# Designing an antibody against a Chloroflexota methyltransferase

The starting design is an antibody Fv, a pair of heavy-chain and light-chain variable domains. Its target is a class I SAM-dependent methyltransferase from Chloroflexota, or possibly one domain of it. All structures and binding effects described here come from computation, not measurement.

Target: MVHALSEARRALRPGGRLIDLRPTMRNRRVELDLAGATLFLGEIDSSCTFSDHVAANASLDAALAAGDIRLEHKTAFAYVTDLDSLADLREFEAGFRRSVMPESIYEQIRLLTADETEDFLIRVRREIMIARYRRMPDTVLTESQ

Starting design: VH: QVQLQQSRAELARPGASVKMSCKASGYTGKLFVVQWVKQRPGQALEWIGYIVSGPGFIKNNQKFKDKATLTADKSSSTAYMQLSSLTSDDSAVYYCARSESYRDYWGQGTTLTVSS VL: DIVLTQSPAILSVTPGDSVSLSCRASQSISFELHWYQQRSHESPRLLITYANELASGIPSRFSGNGSGTDFTLNINSVETEDFGMYFCQQDDSDNPTFGGGTKLEIK

The predicted pose of the binder on its target:
């Protein structure tokens, strides 16, 4: 990561911008809207991806400390996916590469929706981070000492 | 318009059990979801758990697992909470509540006093 | 359990003042932080959900911000009906927890 960031800095002109847009290290929340209520059912386990995030964060921190980039803005927002059925949730899970859907989430939805014609909505909430950095000019070294 | 009406204040002795109720009105669905919350004077609110009527699905705060038993009667739109093996620590106001996405509804509270 | 620490414990103000109430979580709870008001001898009522979204029927002088561990409830131009207790609550875990509260009282 530190090497990759150094290469990106060399490719950017001084004053250029770097946008870091990615999920945070928060697992996605699965909620059920049923009969007007919102019920938290559990999290999608994405912990296998966290080492990549730690490495990326460490590289950015190093570049900030070295003065190679400056943070201009950082914020987060919630990204919400609405699913109308267990079949849709199954299809959503089928797209996972390194994440795991706990079986207990499916079990809770089956139980909560088994005997009813009430409409329900499955919500998957994800925290997304966005940060904007500026590439700083190279520092001119002096010969003193 | 949902309204939650709770049962009257209770006075009980240590070791006894009490059962309090929360009746929903103005609710048109076949299911209702009711949460229960404890408030002792000068202390933070404590979440006890919730019940979904129809299926009888219950989620509990582990602290209250053996203290509070949640039930519901779908036909009367009434949720119940039974507190067992009462001690003075159970003296509190107990609220029932229903949370919707951007709106909540709370009962007026039921005061439980446990005294010897 | 996730601990929510509210500060200050008591905030004395004059109607018309603008104030900020703090809630700090012992670990990141993302946006899963909600604010409640409880007036004396009344039930709680929801003010802010998901850290920064105004509840239905709540006046726009109330607002919330923050994410992760540090959250703020803002009351712009306090009115006499605003005096009472304010609680934050998290539901990022299987066991929702509440802060100890901030009492907003008349100076």
């Amino acid at each position: 990561m530190v090497h990759a960031l150094s290469e990106a800095r060399r490719a950017l002109r001084p004053g250029g911008r770097l946008i870091d847009l990615r999920p945070t290290m928060r697992n996605r929340r699965v909620e059920l809207d049923l009969a007007g209520a919102t019920l938290f059912l559990g999290e999608i386990d994405s912990s296998c991806t966290f080492s990549d995030h730690v490495a990326a964060n460490a590289s950015l921190d190093a570049a900030l400390a070295a003065g190679d980039i400056r943070l201009e803005h950082k914020t987060a927002f919630a990204y919400v996916t609405d699913l109308d059925s267990l079949a849709d949730l199954r299809e959503f899970e089928a797209g996972f590469r390194r994440s795991v859907m706990p079986e207990s989430i499916y079990e809770q939805i089956r139980l909560l929706t088994a005997d009813e014609t009430e409409d329900f909505l499955i919500r998957v909430r994800r925290e997304i981070m966005i940060a904007r950095y500026r590439r700083m000019p190279d520092t001119v070294l002096t010969e003193s000492q | 318009q949902v309204q939650l009406q709770q049962s009257r204040a209770e006075l009980a002795r240590p070791g006894a059990s009490v059962k309090m109720s929360c009746k929903a009105s103005g609710y048109t669905g076949k299911l209702f979801v009711v949460q229960w919350v404890k408030q002792r004077p000068g202390q933070a609110l404590e979440w006890i758990g919730y019940i979904v009527s129809g299926p009888g699905f219950i989620k509990n705060n582990q602290k209250f697992k053996d203290k509070a038993t949640l039930t519901a009667d779908k036909s009367s739109s009434t949720a119940y909470m039974q507190l067992s093996s009462l001690t003075s620590d159970d003296s509190a106001v107990y609220y029932c509540a229903r949370s919707e996405s951007y709106r909540d509804y709370w009962g007026q509270g039921t005061t439980l006093t446990v005294s010897s | 359990d996730i601990v929510l620490t509210q500060s200050p414990a008591i905030l004395s103000v004059t109607p018309g003042d603008s104030v900020s109430l703090s809630c700090r979580a012992s670990q990141s709870i993302s946006f899963e932080l909600h604010w409640y008001q409880q007036r004396s001898h009344e039930s709680p009522r929801l003010l802010i959900t998901y850290a920064n979204e105004l509840a239905s029927g709540i006046p726009s002088r109330f607002s919330g911000n923050g994410s992760g561990t540090d959250f703020t409830l803002n009351i712009n131009s306090v009115e006499t009906e605003d005096f009472g207790m304010y609680f934050c609550q998290q539901d990022d875990s299987d066991n929702p927890t509440f802060g100890g509260g901030t009492k907003l009282e008349i100076k």

Residues are numbered sequentially along each chain, not by an antibody scheme. Those without a heavy-chain or light-chain label belong to the target.

The heavy chain rests against the stretch from Leu34 to Phe40 and a helix bearing Gln108, Leu111 and Leu112. The light chain faces Arg26, Arg29 and Arg125, along with a strand carrying Ala76 and Phe77. Each design is built on the best one so far, called the current lead, and compared with it.

## 1. Light-chain Asp92→Tyr

Can we order light-chain Asp92→Tyr without worrying about losing binding? No, predicted binding drops sharply.

Light-chain Asp92, in CDR-L3, forms salt bridges with Arg26 and Arg29, though it also lies near the negative Glu43. With tyrosine, the complex cannot be placed reliably. A bulky neutral ring is probably a poor substitute for a carboxylate between arginines.

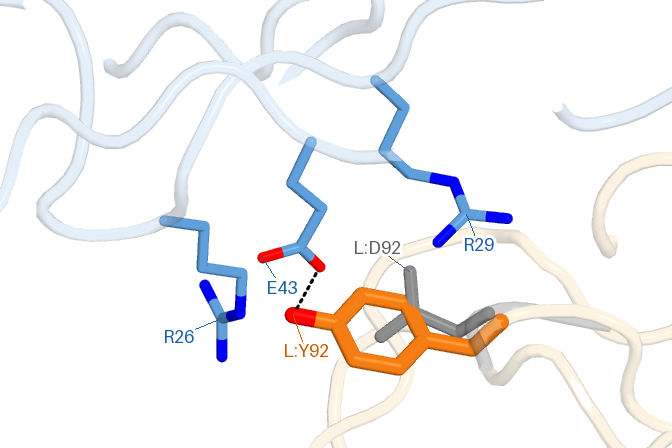
Light-chain Asp92→Tyr near Arg26, Arg29 and Glu43, with the old side chain gray, the new one orange and target residues blue. Each close-up shows one of several predicted models, with close polar atoms joined by dashes; the description keeps to bonds found in a majority of the models.

## 2. Heavy-chain Ser99→Gln

Would dropping heavy-chain Ser99→Gln from the panel mean missing a better binder? No, it is predicted to bind about the same.

Serine at this CDR-H3 position only grazes Gly36, Ala37 and Thr38, and so does glutamine. Light-chain Ser30 settles against Arg26, but the longer side chain finds no partner of its own. The starting design remains the current lead.

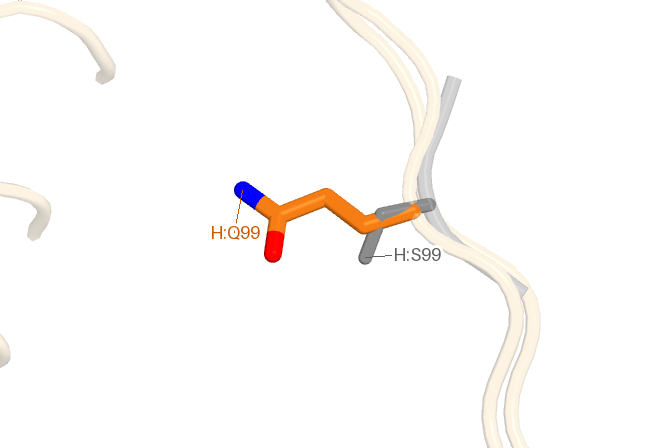
Heavy-chain Ser99→Gln, with no target residue near enough to draw.

## 3. Light-chain Phe31→Tyr

Should light-chain Phe31→Tyr be considered a downgrade? Yes, a large one in predicted binding.

Light-chain Phe31, in CDR-L1, packs against Ala76 and Phe77. Tyrosine adds only a hydroxyl, yet no dependable pose emerges. The patch may lack room for that group, or a partner to replace the water it would shed on burial.

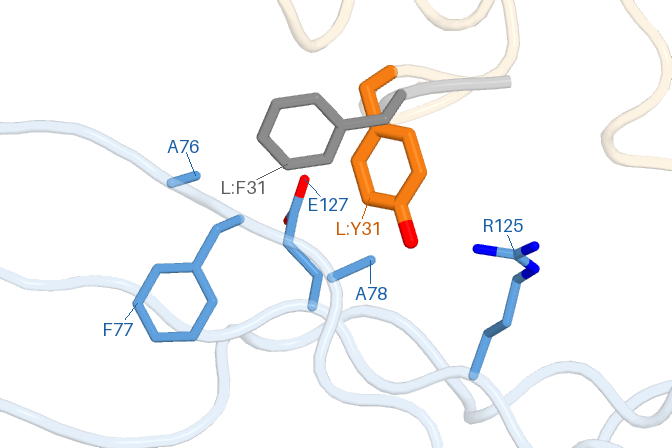
Light-chain Phe31→Tyr beside Ala76, Phe77, Ala78, Arg125 and Glu127.

## 4. Heavy-chain Leu31→Asp

Is heavy-chain Leu31→Asp safe to order? No, binding is expected to fall steeply.

This CDR-H1 leucine lies against Leu34 and Glu118, and its backbone hydrogen-bonds to Glu118. The aspartate version has no convincing docked arrangement. It likely gives up hydrophobic contact while bringing a negative charge toward an acidic residue.

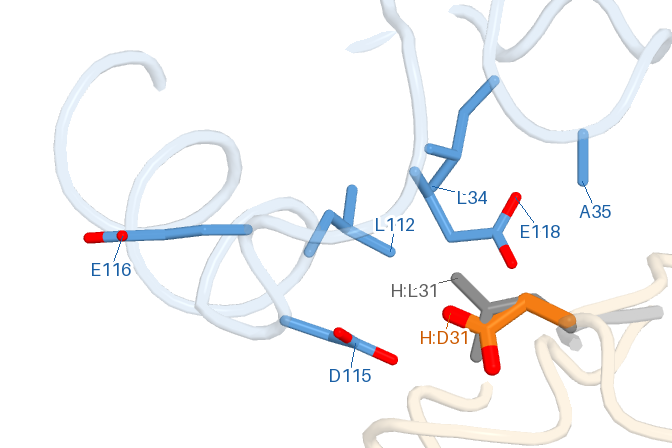
Heavy-chain Leu31→Asp among Leu34, Ala35, Leu112, Asp115, Glu116 and Glu118.

## 5. Light-chain Ile29→Val + Phe31→Ser

If we skip light-chain Ile29→Val + Phe31→Ser, do we miss a better binder? No, modelled binding declines greatly.

Light-chain Ile29 only brushes Arg26, whereas light-chain Phe31 covers Ala76 and Phe77. With both shortened, the pose becomes uncertain. Small, polar serine could leave that patch bare, but this design cannot separate the swaps.

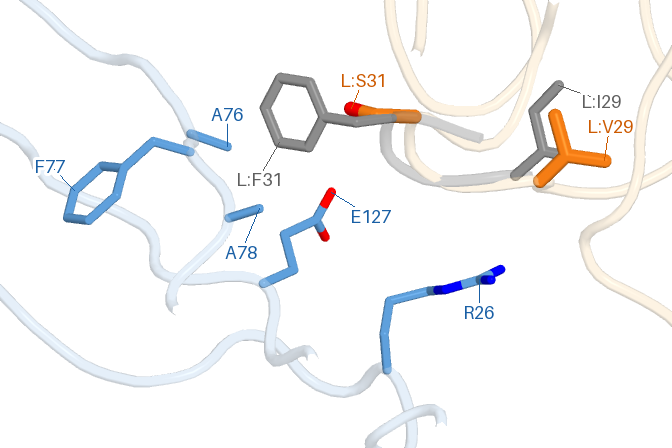
Light-chain Ile29→Val + Phe31→Ser near Arg26, Ala76, Phe77, Ala78 and Glu127.

## 6. Heavy-chain Gly54→Arg + light-chain Glu32→Phe

Is heavy-chain Gly54→Arg + light-chain Glu32→Phe a step down? No, it is predicted to be essentially a lateral move.

Heavy-chain Gly54, in CDR-H2, has no lasting contact, while arginine reaches Asp115 with a salt bridge and a hydrogen bond to its backbone. In CDR-L1, phenylalanine packs on Arg29 and Arg125, giving up the glutamate's salt bridges to them but also removing a negative charge near Glu31. Light-chain Asp92 loses its bridge to Arg29. Gains and losses may cancel, and neither swap is carried forward.

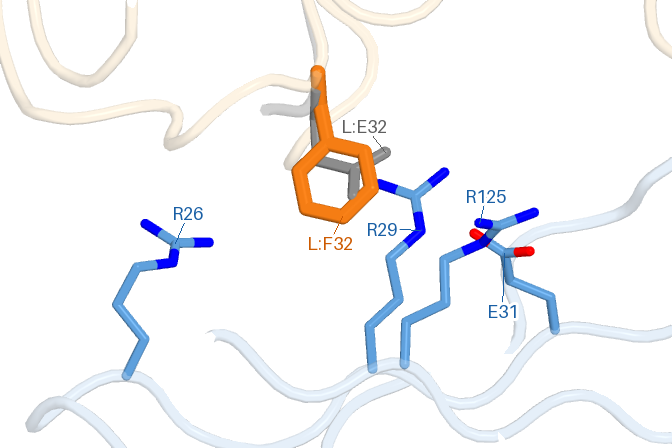
Light-chain Glu32→Phe beside Arg26, Arg29, Glu31 and Arg125.

## 7. Light-chain Glu32→Asn

Can we order light-chain Glu32→Asn without risking binding? Yes, predicted binding improves.

The glutamate forms salt bridges with Arg29 and Arg125 but sits close to Glu31. Asparagine still packs on Arg29 and hydrogen-bonds to it. Light-chain Asp91 takes over the bridge to Arg29 from light-chain Asp92, and light-chain Asp94 comes against Phe40. A neutral amide plausibly avoids repulsion from Glu31 while keeping Arg29 engaged. This design becomes the current lead.

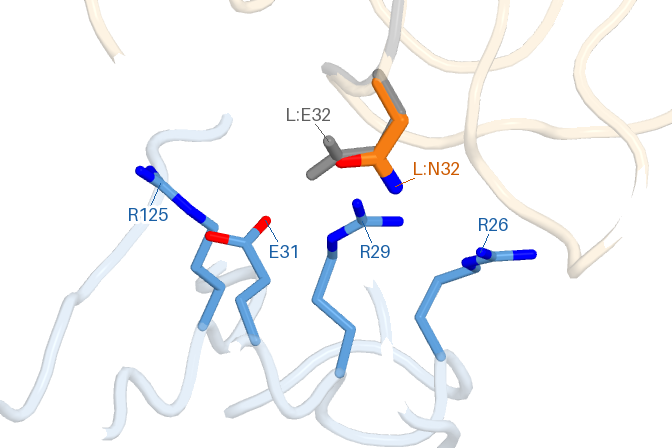
Light-chain Glu32→Asn beside Arg26, Arg29, Glu31 and Arg125.

## 8. Light-chain Phe31→Lys

Would leaving out light-chain Phe31→Lys cost us a better binder? No, its computed binding declines.

In the current lead, the ring packs on Ala76, Phe77 and Glu127. Lysine merely skims Ala76 and makes no salt bridge with Glu127. Light-chain Tyr50 also loses a hydrogen bond to Glu31, and the bridge to Arg29 returns to light-chain Asp92. A flexible, charged side chain seems unable to replace the ring's nonpolar surface.

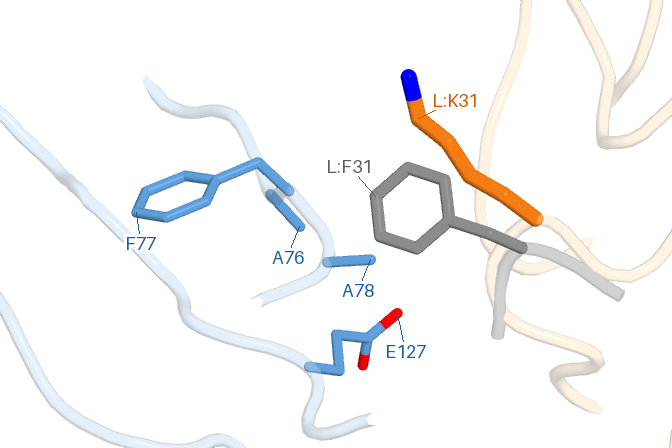
Light-chain Phe31→Lys near Ala76, Phe77, Ala78 and Glu127.

## 9. Heavy-chain Phe57→Asn

Does heavy-chain Phe57→Asn count as a downgrade? Yes, it is predicted to bind less well.

This CDR-H2 ring rests on the helix at Gln108 and Leu112. Asparagine keeps no steady hold on the target. Heavy-chain Pro55 now packs on Leu112, but apparently does not make up for the missing ring.

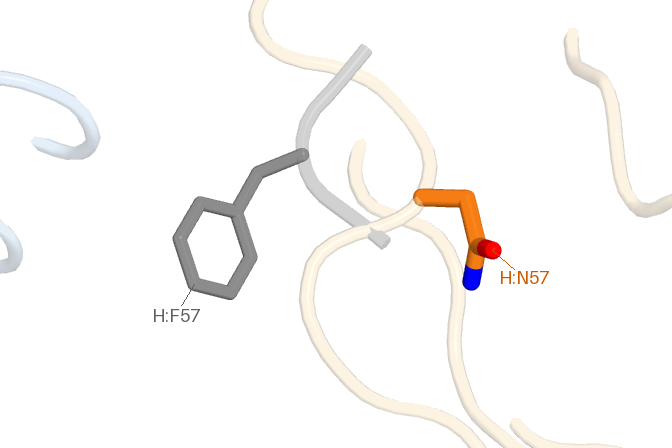
Heavy-chain Phe57→Asn, with the old binder laid onto the new pose and no target residue near enough to draw.

## 10. Heavy-chain Ser101→Ala

Can heavy-chain Ser101→Ala be ordered without fear of weaker binding? Yes, predicted binding holds steady.

The CDR-H3 serine hydrogen-bonds to Thr38 and Arg123, while alanine only lightly touches Gly36 and Thr38. Those bonds evidently add little, perhaps because water can satisfy the same groups. The current lead keeps its serine.

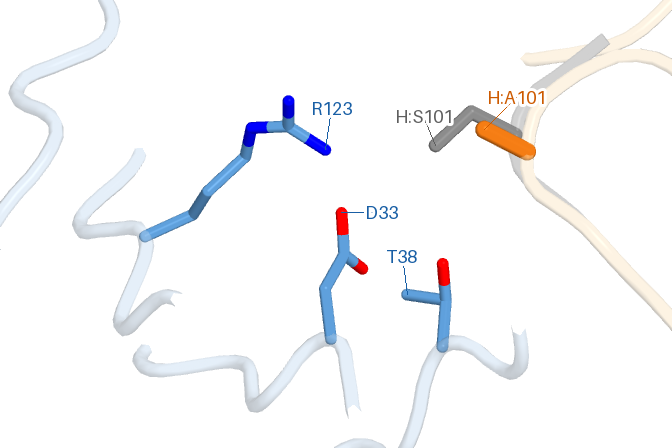
Heavy-chain Ser101→Ala near Asp33, Thr38 and Arg123.

## 11. Light-chain Ser30→Asp

Suppose we drop light-chain Ser30→Asp. Are we passing up a better binder? No, it is predicted to bind far worse.

This CDR-L1 serine packs on Arg26 and hydrogen-bonds to Glu127. With aspartate, no trustworthy pose is found. Although Arg26 might welcome an acid, replacing a hydrogen-bond donor with a negative charge beside Glu127 probably costs more.

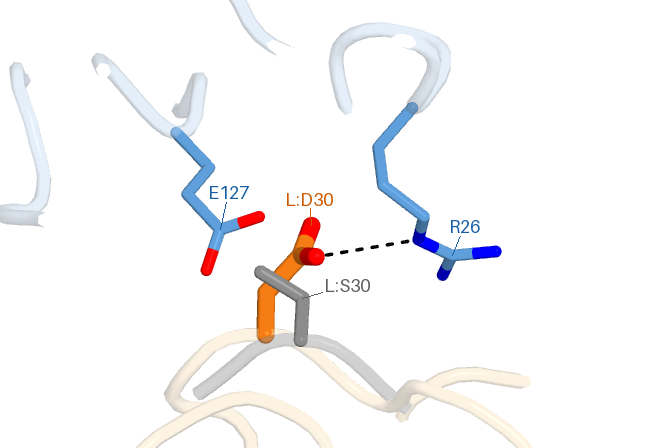
Light-chain Ser30→Asp with Arg26 and Glu127.

## 12. Light-chain Asp92→Gln

Should we regard light-chain Asp92→Gln as a downgrade? Yes, the predicted loss is large.

The aspartate pairs with Arg26 despite the nearby Glu43. Glutamine hydrogen-bonds to Glu43 and, through its backbone, to Arg29. However, the salt bridge is gone, as is the backbone hydrogen bond from light-chain Ser28 to Arg26. Together with the tyrosine result, this suggests that holding Arg26 matters more than relieving repulsion from Glu43.

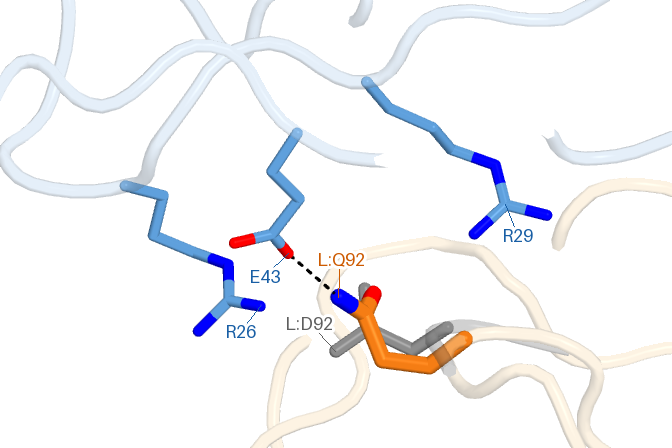
Light-chain Asp92→Gln near Arg26, Arg29 and Glu43.

## 13. Light-chain Ile29→Val + Phe31→Leu

Is it safe to order light-chain Ile29→Val + Phe31→Leu? Yes, binding is expected to improve.

Valine grazes Arg26 just as isoleucine does. Leucine keeps the packing on Ala76 and Phe77 and trades contact with Glu127 for Ala78, while light-chain Ser28 gains a hydrogen bond to Arg26. A branched nonpolar side chain may fit this strand more snugly, though neither swap can take the credit alone. Both enter the current lead.

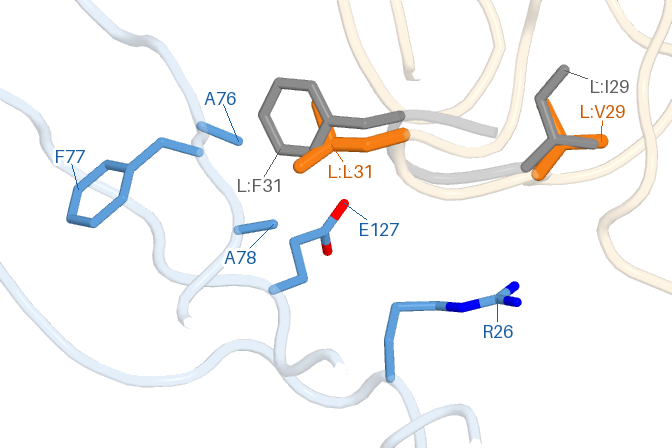
Light-chain Ile29→Val + Phe31→Leu near Arg26, Ala76, Phe77, Ala78 and Glu127.

## 14. Light-chain Ser30→Phe + Ser93→Asn

Would cutting light-chain Ser30→Phe + Ser93→Asn mean overlooking a better binder? No, modelled binding weakens.

Phenylalanine spreads over Arg26, Phe77, Ala78 and Glu127 but cannot make the serine's hydrogen bond to Glu127. In CDR-L3, light-chain Ser93 skims Phe40, and asparagine skims Arg29 as well. Light-chain Asp92 regains its bridge to Arg29, but hydrogen bonds vanish from light-chain Ser28 to Arg26, heavy-chain Ser99 to Thr38 and heavy-chain Ser101 to Arg123. The extra packing may come at the expense of the wider fit, with either swap possibly responsible.

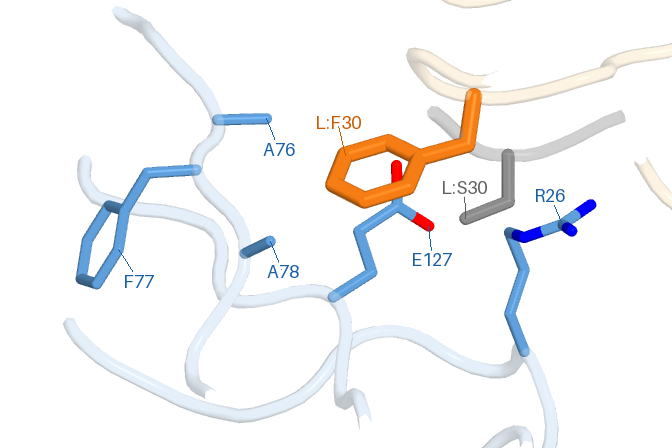
Light-chain Ser30→Phe among Arg26, Ala76, Phe77, Ala78 and Glu127.

## 15. Light-chain Leu31→Tyr

Is light-chain Leu31→Tyr a step back from the current lead? Yes, a big one in computed binding.

Leucine lies against Ala76, Phe77 and Ala78, and tyrosine again leaves the complex without a reliable pose. Seeing this in two backgrounds strengthens the inference that the patch cannot accommodate a hydroxyl-tipped ring.

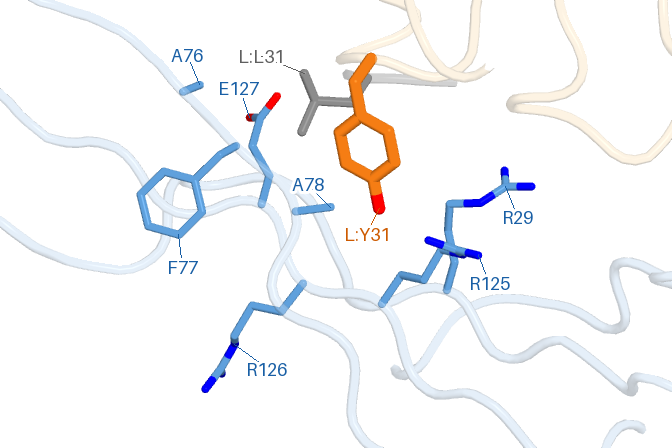
Light-chain Leu31→Tyr near Arg29, Ala76, Phe77, Ala78, Arg125, Arg126 and Glu127.

## 16. Light-chain Leu31→Phe + Asn32→Glu

Can we order light-chain Leu31→Phe + Asn32→Glu and expect to keep binding? No, it is predicted to drop substantially.

Both swaps restore starting residues. The ring touches Glu127 instead of Ala78, and the glutamate recovers its bridges to Arg29 and Arg125 along with its closeness to Glu31. Light-chain Asp91 yields Arg29 to light-chain Asp92, and heavy-chain Lys59 loses a hydrogen bond to Gln108. Light-chain Val29 is still present, so it appears insufficient by itself to sustain the earlier gains.

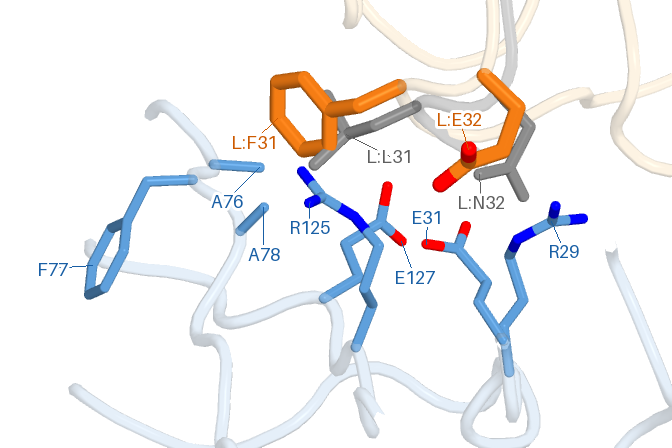
Light-chain Leu31→Phe + Asn32→Glu near Arg29, Glu31, Ala76, Phe77, Ala78, Arg125 and Glu127.

## 17. Heavy-chain Glu100→Pro

Would dropping heavy-chain Glu100→Pro mean missing a better binder? Yes, keep it, because it is predicted to bind better.

The CDR-H3 glutamate packs on Gly36, whereas proline only brushes Thr38. Heavy-chain Arg98 shifts its hydrogen bond from the backbone of Ala35 to that of Gly36 and packs there. Backbone hydrogen bonds from heavy-chain Lys30 to Glu118 and heavy-chain Ser99 to Thr38 disappear. The contacts do not clearly explain the gain, though proline may stiffen the loop in a useful shape. This design becomes the current lead.

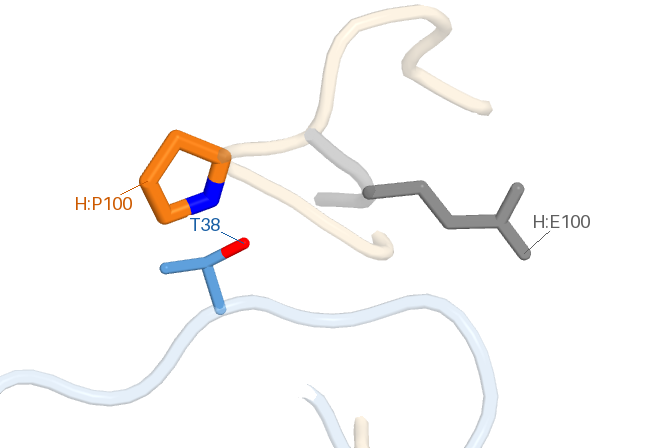
Heavy-chain Glu100→Pro near Thr38, with the old binder laid onto the new pose.

## The best design

The best design carries light-chain Ile29→Val + Phe31→Leu + Glu32→Asn and heavy-chain Glu100→Pro. It is predicted to bind far better than the start, with a confidently modelled interface.

Final design: VH: QVQLQQSRAELARPGASVKMSCKASGYTGKLFVVQWVKQRPGQALEWIGYIVSGPGFIKNNQKFKDKATLTADKSSSTAYMQLSSLTSDDSAVYYCARSPSYRDYWGQGTTLTVSS VL: DIVLTQSPAILSVTPGDSVSLSCRASQSVSLNLHWYQQRSHESPRLLITYANELASGIPSRFSGNGSGTDFTLNINSVETEDFGMYFCQQDDSDNPTFGGGTKLEIK

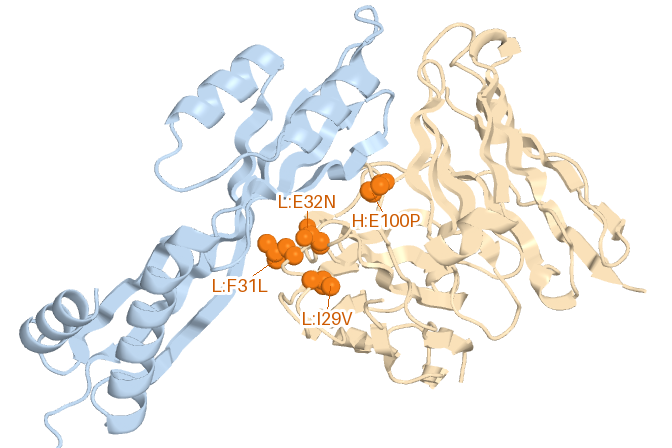
The final complex, with the target pale blue, the binder pale orange and side chains that differ from the start as orange spheres.

## What this target wants

The predictions favor nonpolar side chains at three sites: light-chain Leu31 on the strand from Ala76 to Ala78, heavy-chain Leu31 against Leu34, and heavy-chain Phe57 on the helix around Leu112. Every polar or charged replacement tried at these positions lowers predicted binding, including tyrosine on the light chain.

Around the arginines, the predictions favor carefully placed charge. Light-chain Asp92 pairs with Arg26 and light-chain Asp91 with Arg29, while neutral light-chain Asn32 suits the spot near Glu31. Light-chain position 30 does best with serine, a small hydrogen-bond donor for Glu127. Avoid neutralizing light-chain Asp92, and avoid acids at light-chain positions 30 and 32 or heavy-chain position 31, each of which faces a target glutamate.

In CDR-H3, the predictions favor proline at heavy-chain position 100 and are indifferent to the swaps tried on either side of it. Across the interface, added salt bridges or broader packing do not by themselves bring better predicted binding, so each contact needs weighing against its neighbours.